# Mutations in a nanobody directed at arsenate reductase

Target, bacterial arsenate reductase (glutaredoxin): MSLLNENKIHYTVIEYLKNPLSFNDVLLLSKKLSLDPREFVRKNEKDFKENNLELMIEDKNKMAQSISKFPKIMERPILVKGDKAIIGRPPENILKLVQK

Starting nanobody, numbered sequentially along its chain: DVQLVESGGGLVQPGGSLRLSCAASGFTFSRYFMGWFRQAPGKEREFIGAIDWTGEYKYYAISERGRFTISRDNSKNTLYLQMNSLRPEDTAVYYCAALNIYALAGYDDDADDYWGQGTLVTVSS

A model of the two together, with the target as the first chain:
């Protein structure tokens, strides 16, 4: 039995927490989501609060660097199709990936 | 040589049920989001539902909630659509699709979606 079939989403989350997105990868994700980095961070995360990341929230580049440095603050799941991405909650967001 | 082959279509009376199958080959089925779409004559193709790589998460168009159930069997490389309480407006060609959707930002992905040729479902008295 392939572990990938049973753990694909979990494996993907572990991968980016182990090998964080670069600054440029976060900016690319921001473009695919059509969201500024501040719009896909989890402000209640320990790393967000303890590192005073609220002070950086208005600066897109500093927020993107913060996501790269503290990958746990990024919203998840994020689903990607070509040049588009969505936050996978609520489930209705999938329509943005499967419709024109 | 990717193939998606739908089957199980046919003529059914209103209120009836059908189970569609989509047999996949030529790619690693378990690595793809799978979806069902349909296209009625003179209409645009519409989304019915999708299912993630493992079958754990299922997504449905709001209008189809409760009547249709999507499932997959990765050991058989097969996608299914159980359709209940069929109505004349469900008459369409039904398409299976392997959608190039990934969970993880930052990956560059140049693969296209794969589509079947469709199976006709006719709901009529």
């Amino acid at each position: 039995m392939s572990l990938l079939n049973e753990n694909k989403i979990h494996y993907t989350v572990i991968e980016y927490l182990k090998n964080p997105l670069s600054f440029n990868d976060v900016l690319l994700l921001s473009k695919k989501l059509s969201l500024d980095p501040r719009e896909f961070v989890r402000k209640n995360e320990k790393d967000f609060k303890e590192n005073n990341l609220e002070l950086m929230i208005e600066d897109k580049n500093k927020m993107a660097q913060s996501i790269s440095k503290f990958p746990k603050i990024m919203e998840r799941p994020i689903l990607v199709k070509g040049d588009k991405a969505i936050i996978g909650r609520p489930p209705e967001n999938i329509l943005k990936l499967v419709q024109k | 040589d990717v193939q998606l082959v739908e089957s199980g279509g046919g003529l059914v009376q209103p209120g009836g049920s059908l189970r569609l199958s989509c047999a996949a080959s030529g790619f690693t089925f378990s690595r793809y989001f799978m979806g069902w779409f349909r296209q009625a004559p003179g209409k645009e193709r519409e989304f019915i539902g999708a299912i993630d790589w493992t079958g754990e998460y299922k997504y449905y168009a709001i209008s189809e909630r409760g009547r249709f159930t999507i499932s997959r069997d990765n050991s058989k490389n097969t996608l299914y659509l159980q359709m209940n309480s069929l109505r004349p407006e469900d008459t369409a060609v039904y398409y299976c699709a392997a959608l190039n959707i990934y969970a993880l930002a930052g990956y560059d992905d140049d693969a296209d979606d794969y589509w079947g040729q469709g199976t006709l479902v006719t709901v009529s008295s």

All structures and binding outcomes described here were computed rather than measured.

1. The first step mutated the binder's CDR3: A to L at position 105, G to L at 106 and Y to E at 107. Relative to the starting design, these mutations were predicted to favor complex formation. None of the old residues had steadily engaged the target. Now L106 packed against target L21, D25 and L29, while L105 and E107 grazed target K32. The pose shifted, and binder T54 left target N5. Added nonpolar packing plausibly helped, although no mutation was isolated. This variant became the parent.

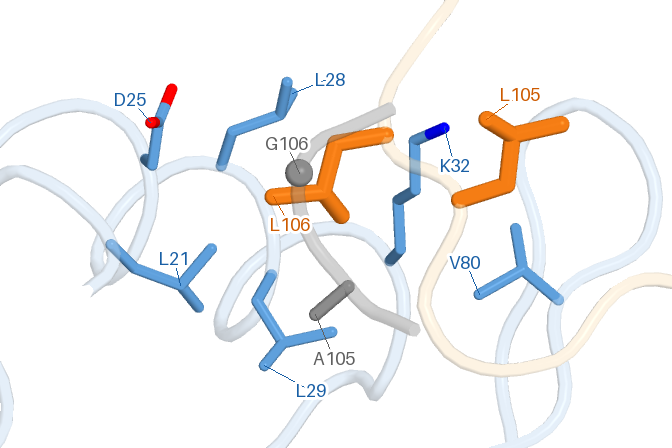
G to L at 106 and A to L at 105 (old side chains gray, new orange), with target L21, D25, L29 and K32 in blue. Each close-up shows one of several predicted models, with close polar atoms joined by dashes; the discussion ignores those that don't recur across predictions.

2. Mutating S to G at position 30 (CDR1), L to Q at 99 and L to F at 104 (both CDR3) was expected to lower affinity greatly. L104 had nestled among target T12, Y16, L29, M74 and I78, whereas L99 only brushed the target and S30 had no stable partner. The variant could not be placed reliably, perhaps because a rigid ring crowded the leucine site.

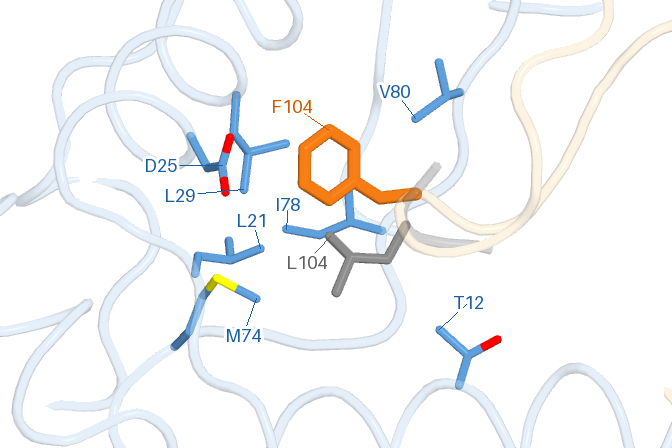
L to F at 104, with target T12, L29, M74 and I78.

3. With S to K at position 30, Y to F at 102 and D to S at 113, the modelled association deteriorated sharply. In the parent's CDR3, Y102 shared a backbone hydrogen bond with target V80, and D113 formed a salt bridge with target K81. Serine cannot supply that charge, but the variant's pose was uncertain and the three effects were inseparable.

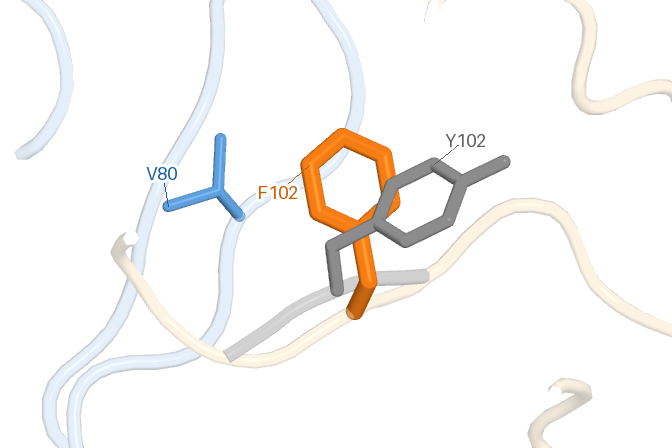
Y to F at 102, beside target V80.

4. As for D to L at position 52 (CDR2), I to L at 101 (CDR3) and L to Y at 106, this variant was predicted to bind far more loosely. D52 had lacked a steady partner, but I101 had rested against target L79, K81 and L97, and L106 against the target helix bearing D25 and L29. No dependable pose emerged; altered side-chain shapes may have disturbed either patch.

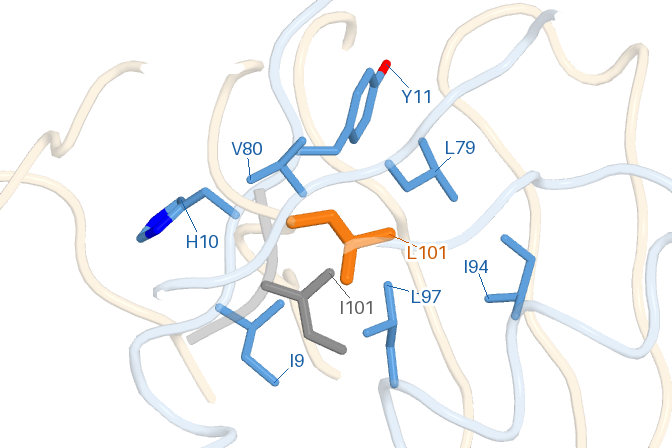
I to L at 101, with target L79, I94 and L97.

5. In the predictions, L to P at position 99 seemed highly unfavorable to binding when placed in the parent. Leucine had merely skimmed target V98, yet the variant had no convincing placement. Because proline restricts the backbone and lacks an amide hydrogen, distortion at the base of CDR3 was a likelier cause than the lost contact.

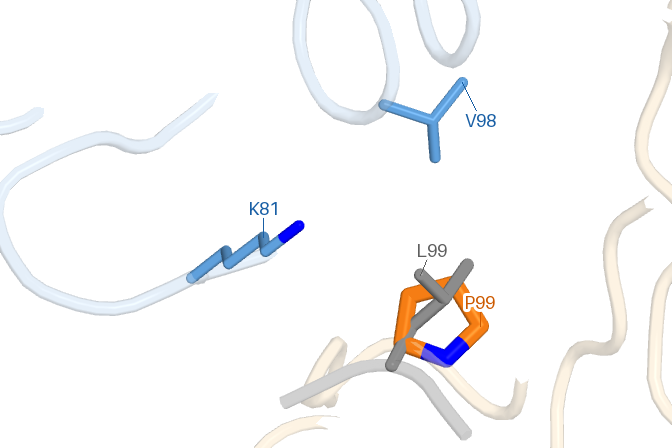
L to P at 99, with target K81 and V98.

6. Relative to the parent, D to N at position 52 was computed to disfavor complex formation strongly. The aspartate had made no lasting target contact and the new pose was unresolved, so contacts did not explain the result. Asparagine is similar in size but neutral, suggesting that the charge mattered.

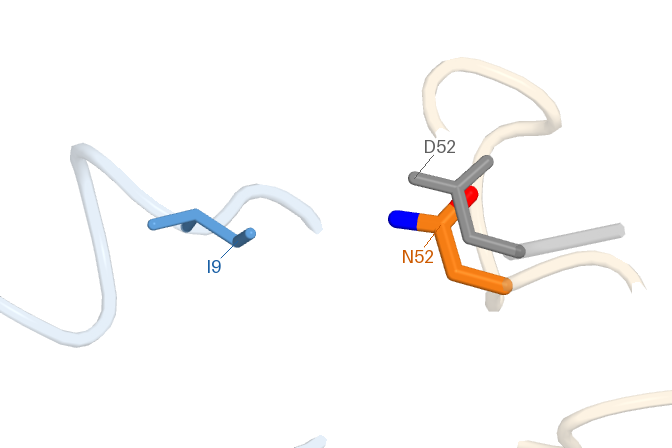
D to N at 52, near target I9.

7. Mutating F to L at position 33 (CDR1) and Y to V at 59 (CDR2) was expected to reduce affinity severely. F33 had covered target L79 and I94, and Y59 had lain against target P91 and I94. Smaller aliphatic side chains may have covered this hydrophobic surface poorly, though there was no trustworthy pose to confirm it.

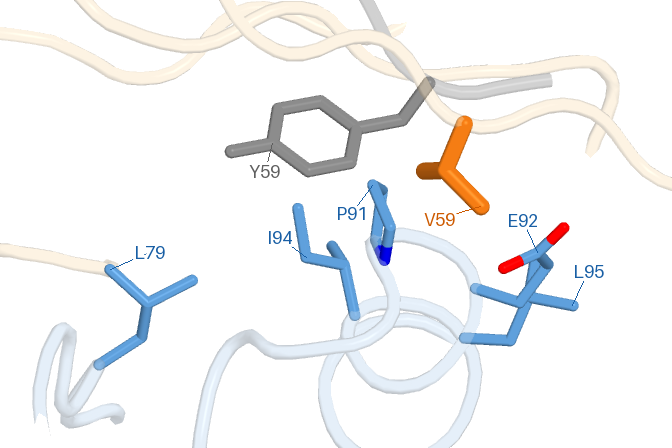
Y to V at 59, with target P91, I94 and L95.

8. With W to E at position 53 (CDR2), N to Q at 100 and Y to M at 102 (both CDR3), the predicted association weakened. W53 had leaned on target K8 and I9, N100 had lightly met target V80 and K81, and Y102 had paired with the V80 backbone. Losing two aromatic rings may have mattered, but the new contacts could not be established.

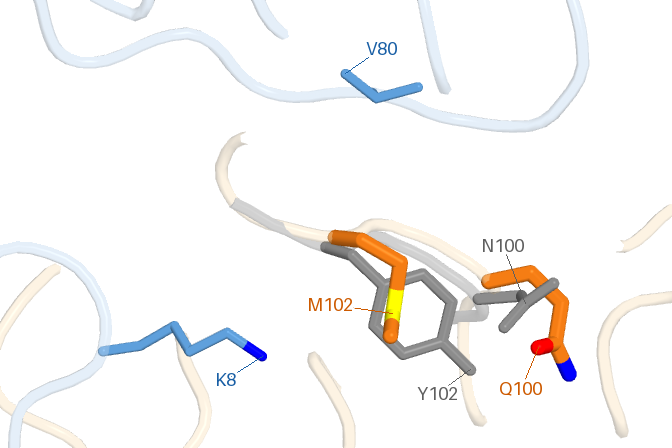
Y to M at 102 and N to Q at 100, with target K8 and V80.

9. For D to L at position 52 alone, the prediction was looser binding. Neither residue steadily contacted the target, and the variant fell behind despite a new backbone hydrogen bond from binder L106 to target K32. Since asparagine had also fared poorly, the carboxylate may have acted indirectly, perhaps by organizing CDR2.

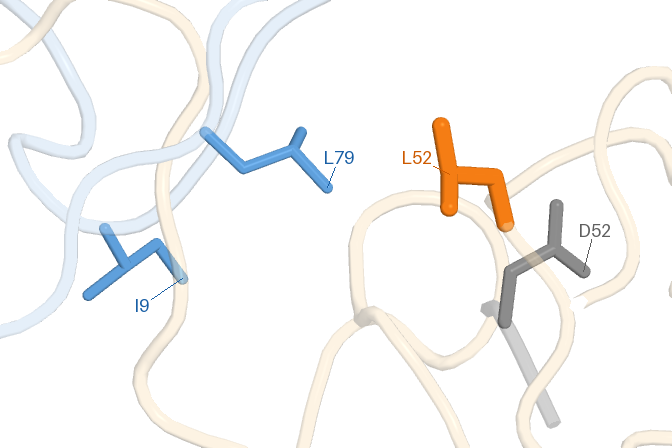
D to L at 52, with target I9 and L79.

10. Placed in the parent, Y to I at position 102, L to E at 106 and D to Y at 113 seemed very unfavorable to modelled binding. The mutations removed the charge that had paired with target K81 and put an acid where leucine had met target L21, D25 and L29. Repulsion from D25 was plausible, although the variant's position remained undefined.

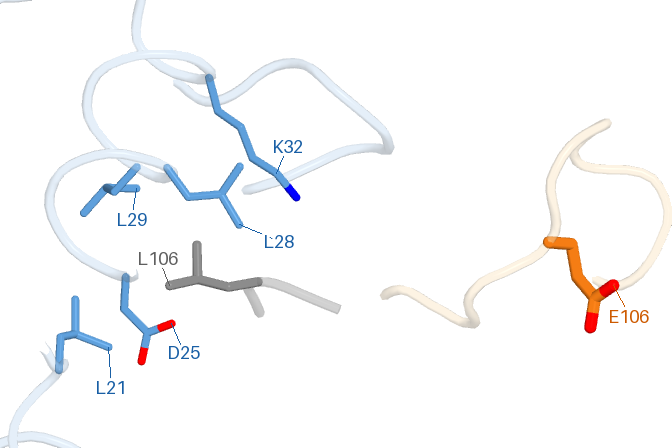
L to E at 106, laid onto the parent's pose, with target L21, D25 and L29.

11. Compared with the parent, L to I at position 104 was predicted to disfavor complex formation. Isoleucine kept the backbone hydrogen bond with target I78 and still met T12, Y16 and M74, but lost leucine's packing against L29 and I78. Branching closer to the backbone apparently filled this site less well. The step 1 variant remained the parent.

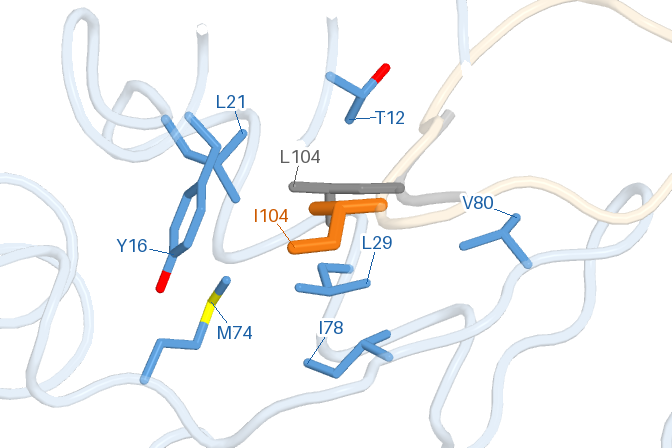
L to I at 104, with target T12, Y16, L29, M74 and I78.

12. Mutating A to F at position 103 in CDR3 was expected to raise affinity. Alanine had reached only target T12. Phenylalanine spread across target Y11, T12, V13 and P77, with backbone hydrogen bonds to H10 and Y11. In CDR1, F27 gained packing against target L4, and T28 gained hydrogen bonds to target E6. The ring probably helped seat CDR3, and the mutation was carried forward.

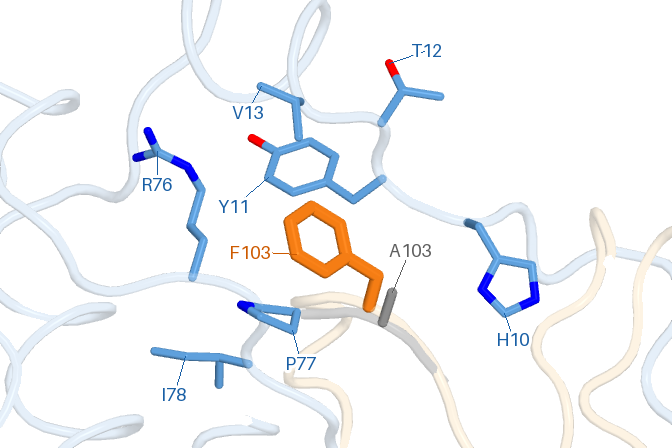
A to F at 103, with target H10, Y11, T12, V13 and P77.

13. With N to M at position 100 and E to Y at 107, the computed association improved. N100 had only grazed target L4, whereas the nonpolar methionine packed against it. E107 had no steady partner in this parent; tyrosine lay against target D25 and L28 and hydrogen-bonded to D25, suiting an acidic neighbor. Binder D108 gained a salt bridge with target K8, although binder R31 and F33 lost contacts with target H10, and Y59 with target L79. Either mutation could have driven the gain, and both were retained.

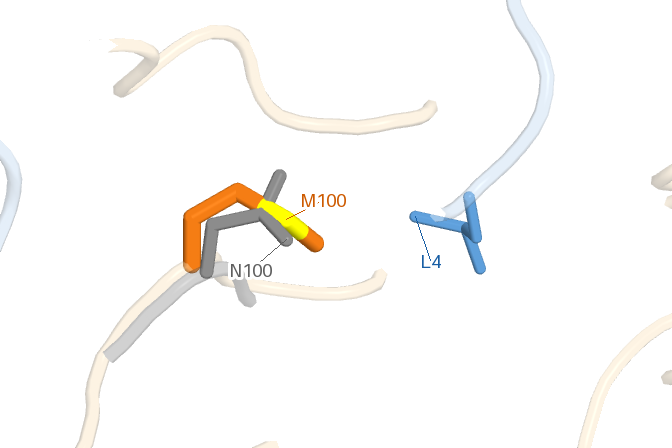
N to M at 100, beside target L4.

14. In the case of Y to F at position 32 (CDR1), Y to A at 102 and L to F at 106, much looser binding was predicted. Y32 had contacted target L4, the Y102 side chain target K8 and H10, and L106 target L21, D25, L29 and K32. No reliable pose remained. A gap at 102 or crowding at 106 could have contributed.

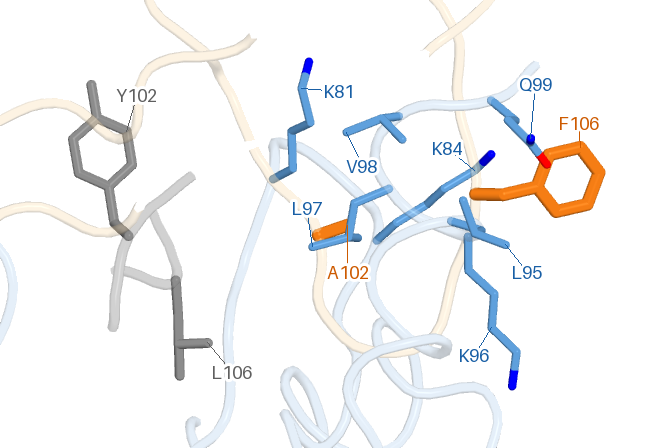
Y to A at 102 and L to F at 106, laid onto the parent's pose, with target K81, L97 and V98.

15. In the model, F to G at position 27 (CDR1) together with L to F at 106 seemed unfavorable to binding. Glycine lost the ring's packing against target L4, and F106 kept none of leucine's steady contacts. The binder shifted: F33 gained target I94, but V2 left target L4, and T28 and R31 lost hydrogen bonds to target E6. Either mutation might have caused the movement.

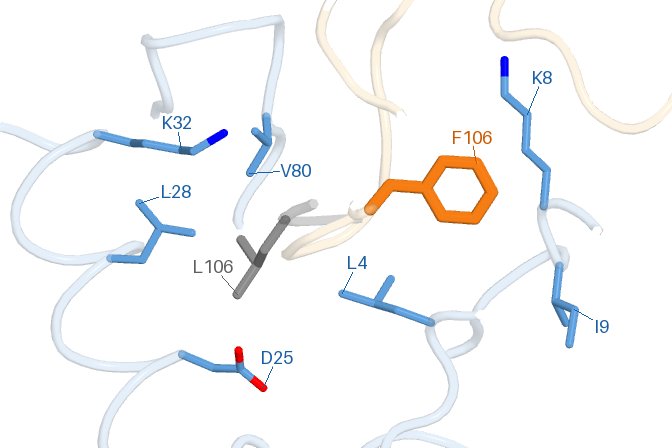
L to F at 106, with target D25, L28 and K32.

16. Relative to the parent, F to Q at position 103, D to Q at 108 and D to L at 113 were predicted to disfavor complex formation heavily. F103 had rested on target H10 and paired with the backbone of target Y11, while D108 and D113 had formed salt bridges with target K8 and K81, respectively. Removing the ring and both charges plausibly explained why no clear pose emerged.

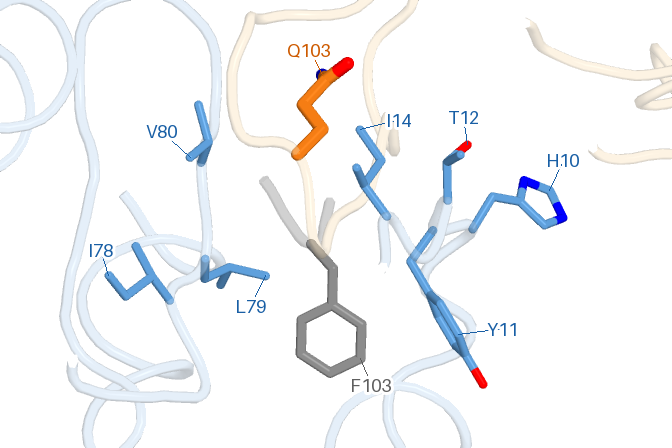
F to Q at 103, with target H10, Y11 and T12.

The best design was the step 13 variant, which combined the mutations of steps 1, 12 and 13 and was predicted to bind far better than the start, with a confidently modelled interface.

Final sequence: DVQLVESGGGLVQPGGSLRLSCAASGFTFSRYFMGWFRQAPGKEREFIGAIDWTGEYKYYAISERGRFTISRDNSKNTLYLQMNSLRPEDTAVYYCAALMIYFLLLYDDDADDYWGQGTLVTVSS

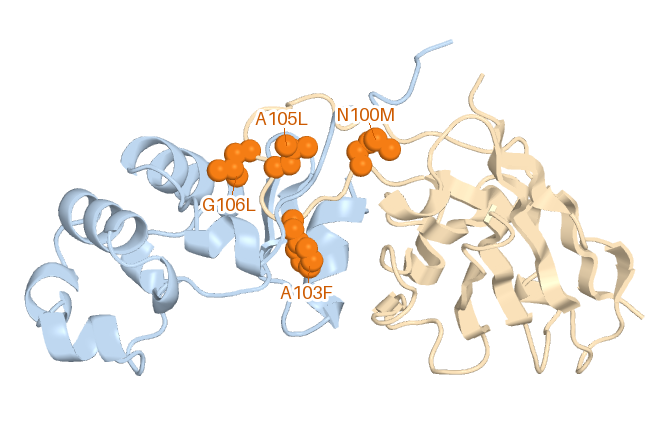
The whole final complex, with the target pale blue, the binder pale orange and side chains differing from the start as orange spheres.

Against this target, the predictions favored a largely hydrophobic CDR3 whose backbone, at positions 102 and 103, hydrogen-bonded to target V80 and Y11. Phenylalanine was preferred to alanine at 103, and leucine to isoleucine at 104. Evidence from combined mutations also supported I101 against target L79 and L97, an aromatic Y102 against target K8 and H10, L106 and Y107 along the target's D25 helix, and acids at 108 and 113 facing target K8 and K81.

Around that core, the favored design surrounded target L4 with binder F27, Y32, M100 and Y114, and offered polar T28 and R31 to target E6. Binder aromatics F33, F37, F47 and Y59 covered the target's hydrophobic surface at L79, P91, I94, L95 and V98. The predictions argued directly against proline at 99 and against replacing D52 with asparagine or leucine, even though neither position had much target contact. Less directly, they discouraged aromatic or acidic residues at 106, shrinking the interface aromatics, and neutralizing the salt-bridging aspartates.